Client: My target is a YhbY family RNA-binding protein from Methanomicrobiales, possibly just one domain: MNNDIFRDSIQDLRPTVWIGKQGCTDTIVEEIVQQLEKKKVIKVKCLRNTDVDPEDLARKAGAELAGVRGRTMILVKKRKN

How does this starting binder sit on it? SLEELELMLIYYVPFPPKSVKEAKREIRKVKRYMRKHPNMSKKEKRVALAILKVLYNRLKKLQQ

Computed backbone of the complex, before any changes:
Amino acid sequence: MNNDIFRDSIQDLRPTVWIGKQGCTDTIVEEIVQQLEKKKVIKVKCLRNTDVDPEDLARKAGAELAGVRGRTMILVKKRKN
Amino acid sequence: SLEELELMLIYYVPFPPKSVKEAKREIRKVKRYMRKHPNMSKKEKRVALAILKVLYNRLKKLQQ
Repeated sequence: MNNDIFRDSIQDLRPTVWIGKQGCTDTIVEEIVQQLEKKKVIKVKCLRNTDVDPEDLARKAGAELAGVRGRTMILVKKRKN
Repeated sequence: SLEELELMLIYYVPFPPKSVKEAKREIRKVKRYMRKHPNMSKKEKRVALAILKVLYNRLKKLQQ
């Protein structure tokens, strides 16, 4: 499989959630959950001076972590099957 | 649209179909999209073909 296409597709996504100085609050986790109910895939961007563990965030949101690059991460809705 | 195809690719690469029925259904969806959009951009076509490759590879494994 050509990984360039996968990487290009991830790069094309715009972030829909930004995590700032407040960190990974319950409000931000709930917003991620709500967005994943509407969309299967979202990109989250952590602003400078943010200490967020992508694996921990994915677990809290009930999502799968599909990738991390720099200060961005891709979260996907878990399969029901 | 290109965004829809890209979301599908990003989803199915880490989480491919779990059954033959699901794999065949998703393959049909992509093929139908390509038939309905014969003038799709070169980039759209590359993404659609990448999705098909992921789905067919998974279908083959499920049928073993």

Consultant: The structures and binding changes I describe all come from computation, not measurement. The binder's first helix lies across target Ile5, Phe6, Ile10 and Leu13, and reaches strand residues Val41 and Val76. The following loop meets target Glu64 and Arg79, the second helix adds a salt bridge to Arg79, and the third covers target Met1 and Ile5.

Client: What does p.Leu7Arg do in the binder's first helix?

Consultant: The mutant is predicted to bind more tightly and becomes the incumbent. Arginine keeps leucine's contacts with target Leu13 and Val41, reaches Lys39, and hydrogen-bonds to the Val41 backbone. That added reach and bond may outweigh the like charge of Lys39.

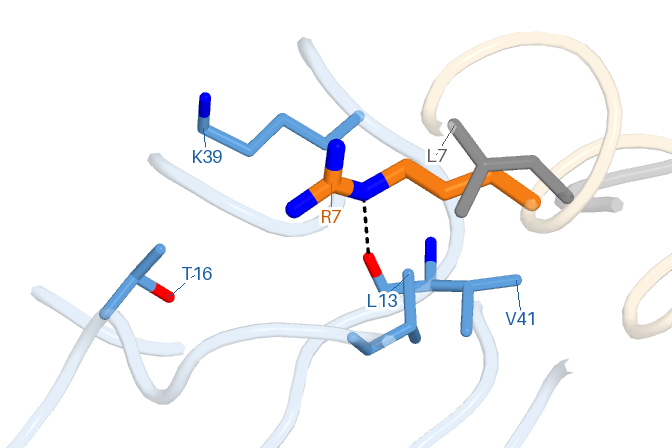
Binder p.Leu7Arg beside target Leu13, Lys39 and Val41, with the old side chain gray, the new one orange and target residues blue. Only one of the repeated predictions is pictured each time, with dashes for its possible hydrogen bonds; only those that persist from model to model count as bonds in the text.

Client: And p.Pro17Asn, in the loop?

Consultant: Predicted affinity is far lower, with no reliable placement of the mutant. The proline only grazes target Arg79, so its value may lie in stiffening the loop.

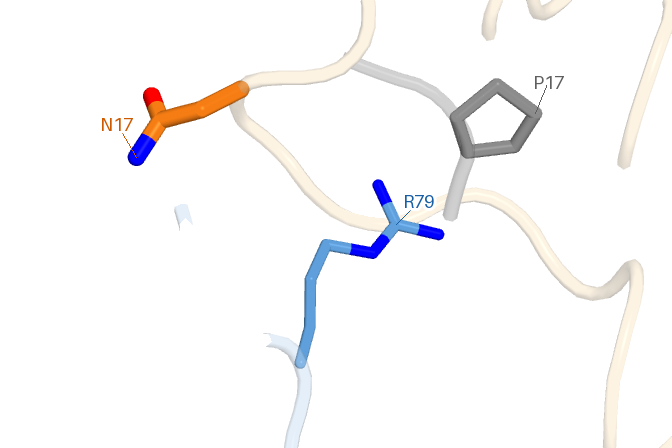
Binder p.Pro17Asn, laid onto the incumbent's pose, near target Arg79.

Client: What about p.Val47Ile + p.Ala50Ser in the third helix?

Consultant: The pair is computed to be unfavorable. Binder residue 47 still brushes target Ile5 and Ser9, and residue 50 still rests against Ile5, while binder Glu6 loses contact with target Asp12. A hydroxyl may suit the nonpolar Ile5 poorly, but either mutation could be responsible.

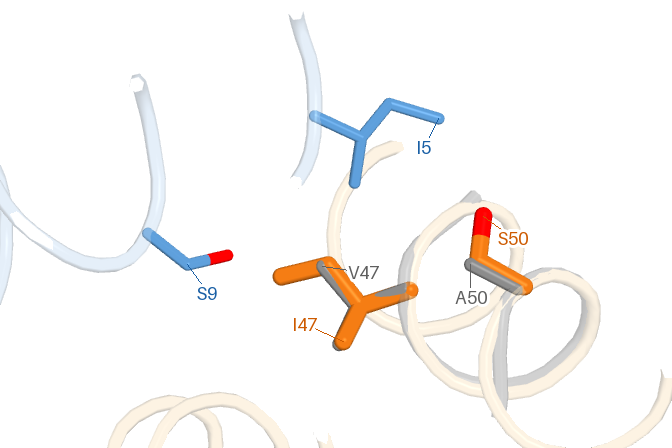
Binder p.Val47Ile + p.Ala50Ser with target Ile5 and Ser9.

Client: How does p.Glu6Phe + p.Lys53Gln fare?

Consultant: It is predicted to bind more tightly, and both mutations join Arg7 in the incumbent. In the first helix, phenylalanine removes a negative charge beside target Asp12, keeps contact with Asp12 and Ser9, and adds Leu13. In the third, Gln53 skims target Met1 and Asn2. Binder Glu3 also gains a hydrogen bond to the target's Arg14 backbone, while binder Arg7 leaves Leu13. Trading repulsion for nonpolar contact is a plausible explanation, though neither mutation is isolated.

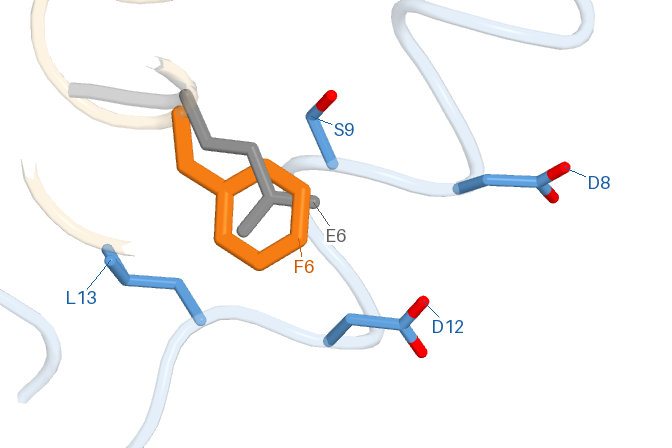
Binder p.Glu6Phe with target Ser9, Asp12 and Leu13.

Client: What happens with p.Phe15Ser in the loop?

Consultant: Predicted affinity is lower. The ring lies against target Glu64, Val76, Lys78 and Arg79, whereas serine retains only the backbone hydrogen bond to Arg79. It seems too small to cover that surface.

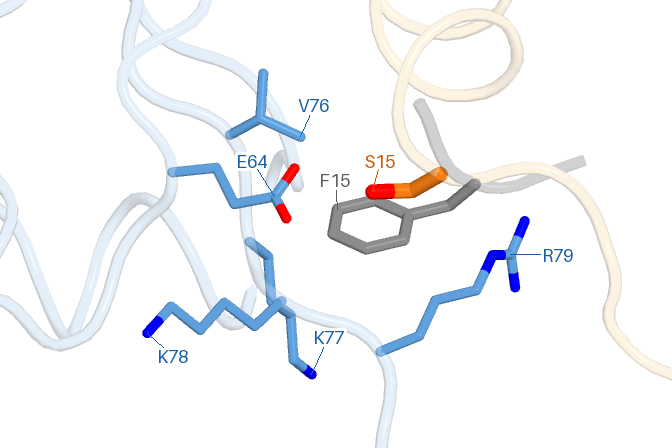
Binder p.Phe15Ser with target Glu64, Val76, Lys78 and Arg79.

Client: And p.Pro17Trp?

Consultant: This mutant is predicted to bind much more weakly. Tryptophan finds no lasting contact, binder Pro16 loses its backbone hydrogen bond to target Arg79, and binder Phe15 leaves target Lys78. As with asparagine, losing proline may let the loop change shape.

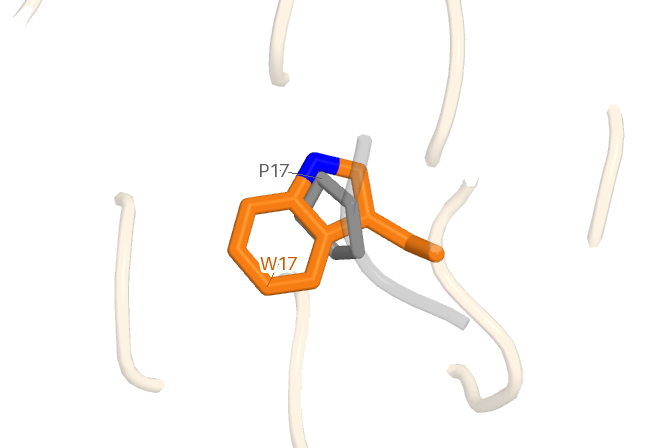
Binder p.Pro17Trp, with the incumbent laid onto the new pose and no target residue near enough to draw.

Client: What about p.Glu3Met, early in the first helix?

Consultant: Predicted affinity is essentially unchanged, so Glu3 stays. Methionine gives up the hydrogen bond to the target's Arg14 backbone but touches both Leu13 and Arg14, perhaps an even trade.

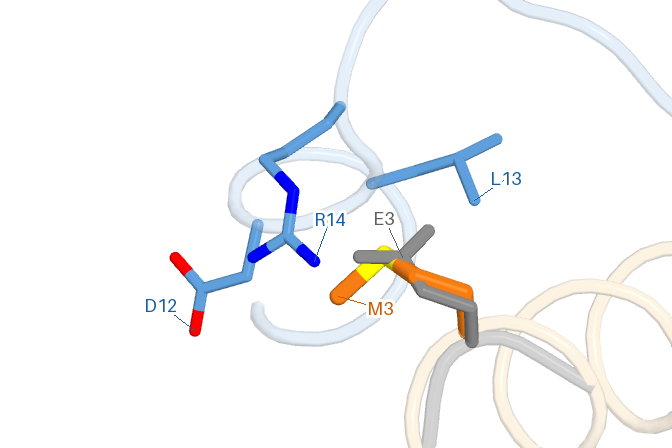
Binder p.Glu3Met with target Leu13 and Arg14.

Client: What does p.Ile10Ser do to that helix?

Consultant: It is computed to be highly unfavorable, and the mutant's position on the target is uncertain. The binder's isoleucine nestles against target Ile10 and Val41. A small polar residue probably leaves this hydrophobic site unfilled.

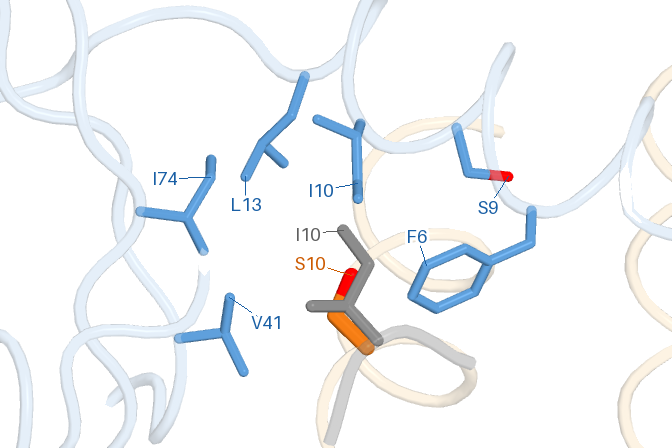
Binder p.Ile10Ser, laid onto the incumbent's pose, among target Phe6, Ile10, Leu13 and Val41.

Client: And p.Val13Thr, a turn further along?

Consultant: It is computed to be neutral, and the incumbent keeps valine. Threonine has a similar branched shape and preserves the contact with target Phe6.

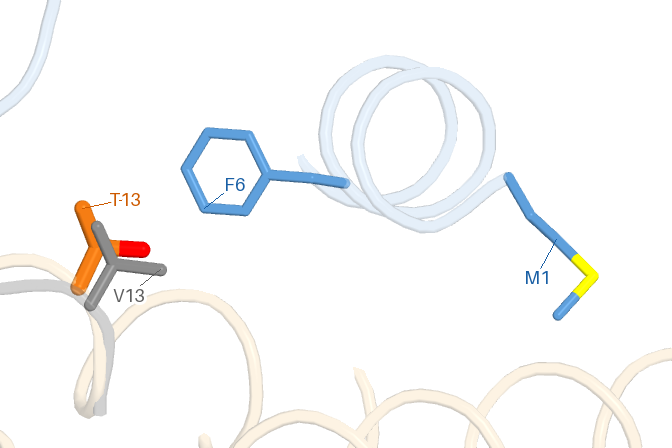
Binder p.Val13Thr with target Met1 and Phe6.

Client: How about p.Pro14Val, where that helix ends?

Consultant: Predicted affinity is higher, making this the incumbent. Proline scarcely reaches target Val76, while valine settles against it. The fuller hydrophobic contact may more than repay the loss of binder Phe15's backbone hydrogen bond to target Arg79.

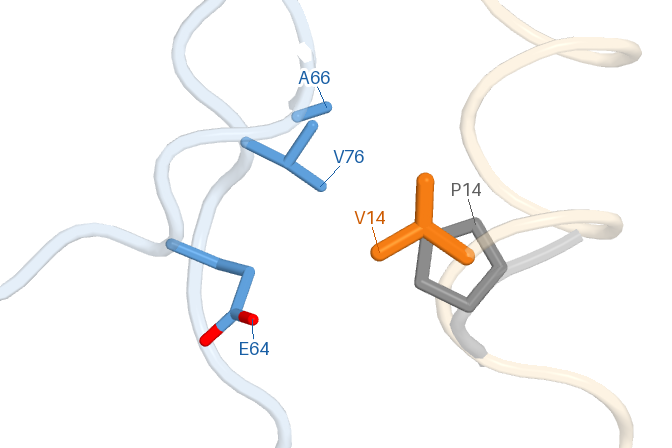
Binder p.Pro14Val with target Glu64, Ala66 and Val76.

Client: What comes of p.Arg46Gln in the third helix?

Consultant: It is predicted to bind about as tightly, and is not kept. Glutamine sits closer against target Ile5, and binder Lys43 switches its salt bridge from target Asp12 to Asp8, apparently for no net benefit.

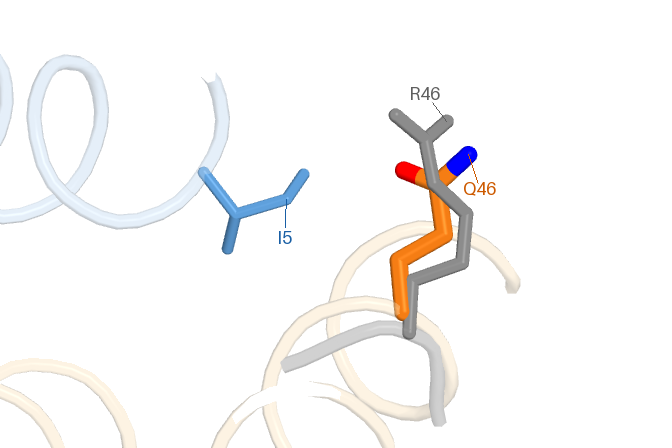
Binder p.Arg46Gln with target Ile5.

Client: And p.Ile10Val?

Consultant: The mutant is predicted to bind more weakly. In the incumbent, binder Ile10 meets target Phe6, Ser9, Ile10 and Val41. Valine, a carbon smaller, keeps only Phe6 and Val41. Together with the serine result, this suggests the site needs filling with enough nonpolar bulk.

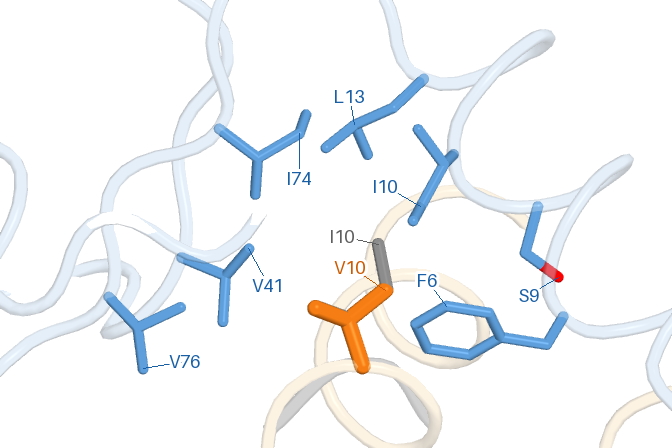
Binder p.Ile10Val with target Phe6, Ser9, Ile10 and Val41.

Client: What about p.Glu22Asp in the second helix?

Consultant: Predicted affinity holds steady, so Glu22 remains. The shorter aspartate loses the salt bridge to target Arg79, while binder Phe15 regains its backbone hydrogen bond there. The two may offset, or the bridge may contribute little.

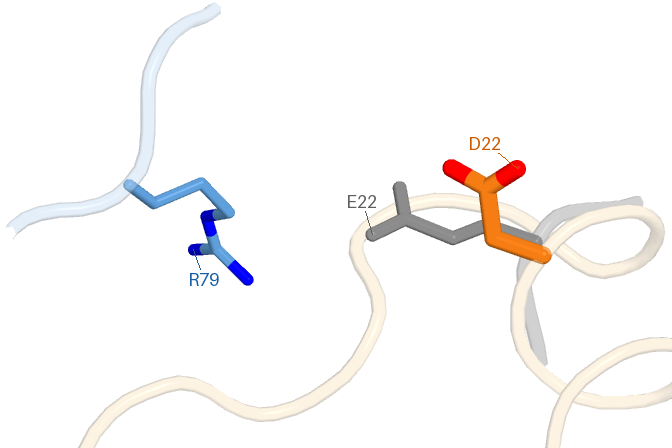
Binder p.Glu22Asp with target Arg79.

Client: How does p.Ile10Tyr + p.Phe15Gln do?

Consultant: Predicted affinity is much lower. Tyrosine extends to target Ala66, Ile74 and Val76, while glutamine leaves Val76 and hydrogen-bonds to target Glu64 and Arg79. Meanwhile binder Arg7 loses target Val41, and binder Leu9 loses target Phe6. Tyrosine may crowd the helix out of place, or the missing Phe15 ring may be costly; the pair doesn't separate these possibilities.

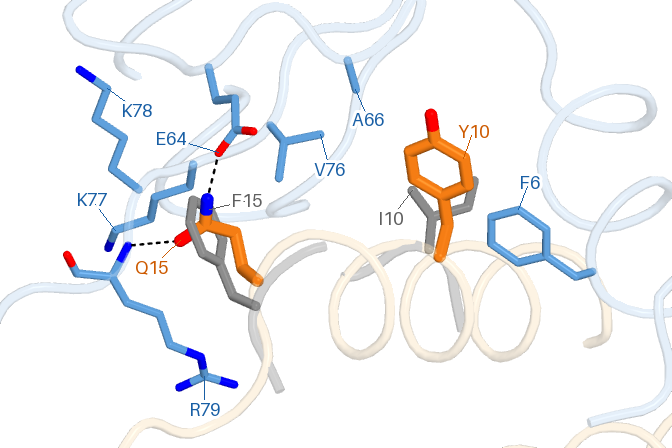
Binder p.Ile10Tyr + p.Phe15Gln with target Phe6, Glu64, Ala66, Val76 and Arg79.

Client: And p.Val13Leu + p.Arg46Trp?

Consultant: This is computed to be strongly unfavorable. Leucine still meets target Phe6, but tryptophan makes no stable contact. Binder Phe6, Leu9 and Ala50 lose target Leu13, Phe6 and Ile5, respectively. Added bulk at either position may disturb how the helices sit.

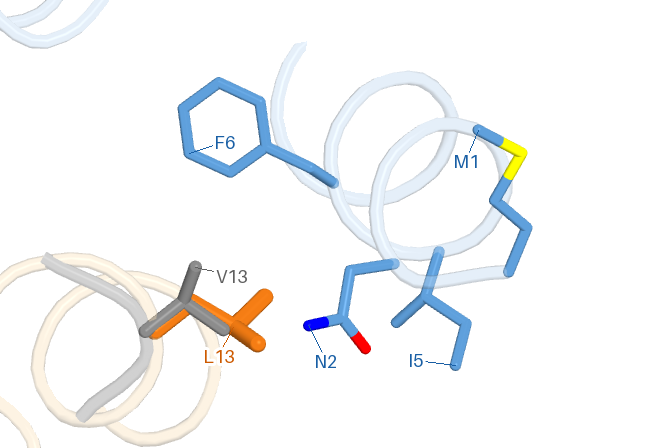
Binder p.Val13Leu with target Met1, Ile5 and Phe6.

Client: What of p.Leu9Ile + p.Phe15Tyr?

Consultant: It is predicted to bind much as the incumbent does, and neither mutation is kept. In the first helix, isoleucine touches target Ile5 and Phe6 more lightly than leucine. Tyrosine loses target Glu64 but holds Val76, Lys78 and Arg79, and restores the backbone hydrogen bond to Arg79. Binder Glu22 loses its salt bridge. Retaining an aromatic ring may be why the loop copes.

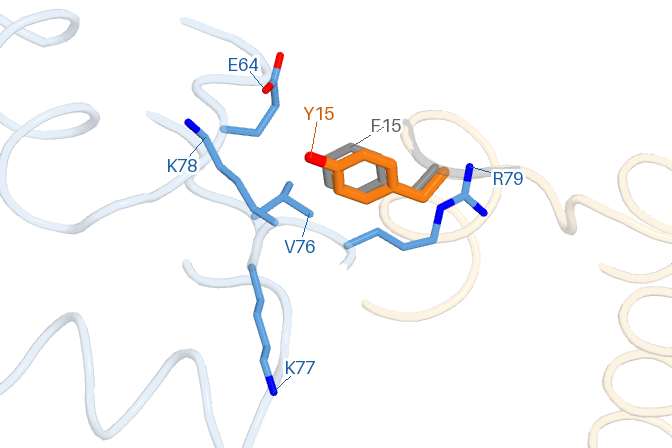
Binder p.Phe15Tyr with target Glu64, Val76, Lys78 and Arg79.

Client: What happens with p.Arg7Ser + p.Gln53Trp?

Consultant: The mutant is predicted to bind far more weakly. Serine still touches target Val41 but no longer reaches Lys39. Tryptophan leans on target Asn2 without glutamine's hydrogen bond. Either the shortened side chain or the bulky ring could be at fault.

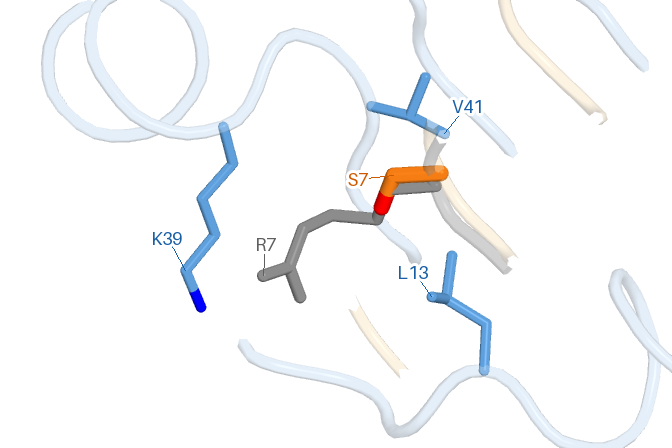
Binder p.Arg7Ser with target Leu13, Lys39 and Val41.

Client: And p.Gln53Asp alone?

Consultant: Predicted affinity is about level, so glutamine stays. Aspartate only brushes target Met1 and Asn2, which suggests the hydrogen bond to Asn2 is dispensable.

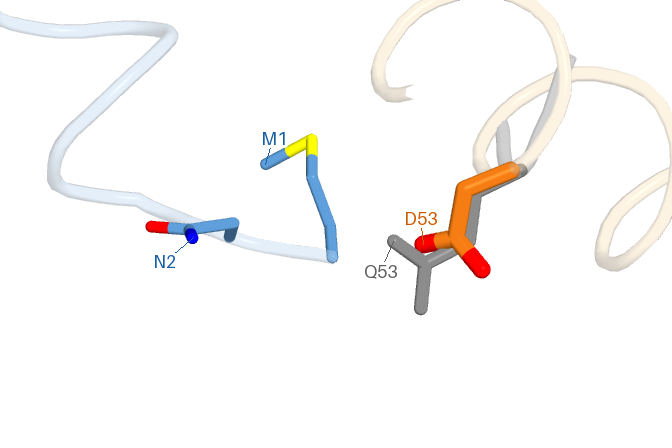
Binder p.Gln53Asp with target Met1 and Asn2.

Client: What about p.Leu9Phe?

Consultant: It is computed to be neutral and is not adopted. The ring covers target Ile5 and Phe6 as leucine does, while binder Ile10 loses target Ser9. There seems to be room for a ring, but no reward.

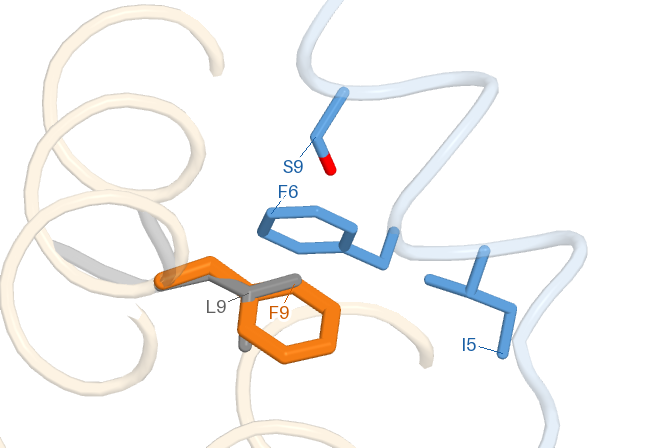
Binder p.Leu9Phe with target Ile5, Phe6 and Ser9.

Client: Which design comes out best overall?

Consultant: The incumbent, with p.Glu6Phe + p.Leu7Arg + p.Pro14Val + p.Lys53Gln. It is predicted to bind far more tightly than the starting design, and its interface is modelled with confidence. Its sequence is: SLEELFRMLIYYVVFPPKSVKEAKREIRKVKRYMRKHPNMSKKEKRVALAILQVLYNRLKKLQQ

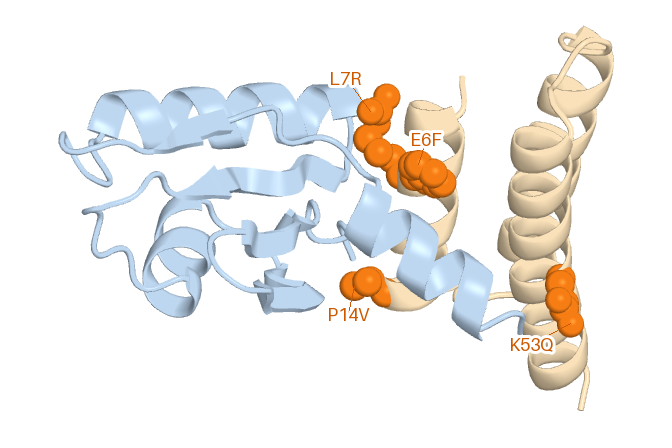
The final complex, with the target pale blue, the binder pale orange and side chains that differ from the start as orange spheres.

Client: So what does this target want from a binder?

Consultant: The predictions favor a closely fitted, largely hydrophobic first helix. Binder position 10 prefers isoleucine against target Phe6, Ile10 and Val41, and position 14 prefers valine to proline against target Val76. Position 7 favors a long arginine reaching target Lys39 and Val41. Phenylalanine rather than an acid appears to suit position 6, beside target Asp12 and Leu13, although that evidence comes from a paired change.

In the binder's loop, the predictions favor an aromatic ring at 15, over target Val76, Lys78 and Arg79, and proline at 17 despite its scant contact. Binder positions 3, 9, 13, 22, 46 and 53 each tolerate some substitution without a predicted gain.

They argue against shrinking binder residues 10 or 15 and against replacing Pro17. Tyrosine at 10, serine at 7 or 50, leucine at 13, isoleucine at 47 and tryptophan at 46 or 53 also warrant caution, though each appears only within an unfavorable pair.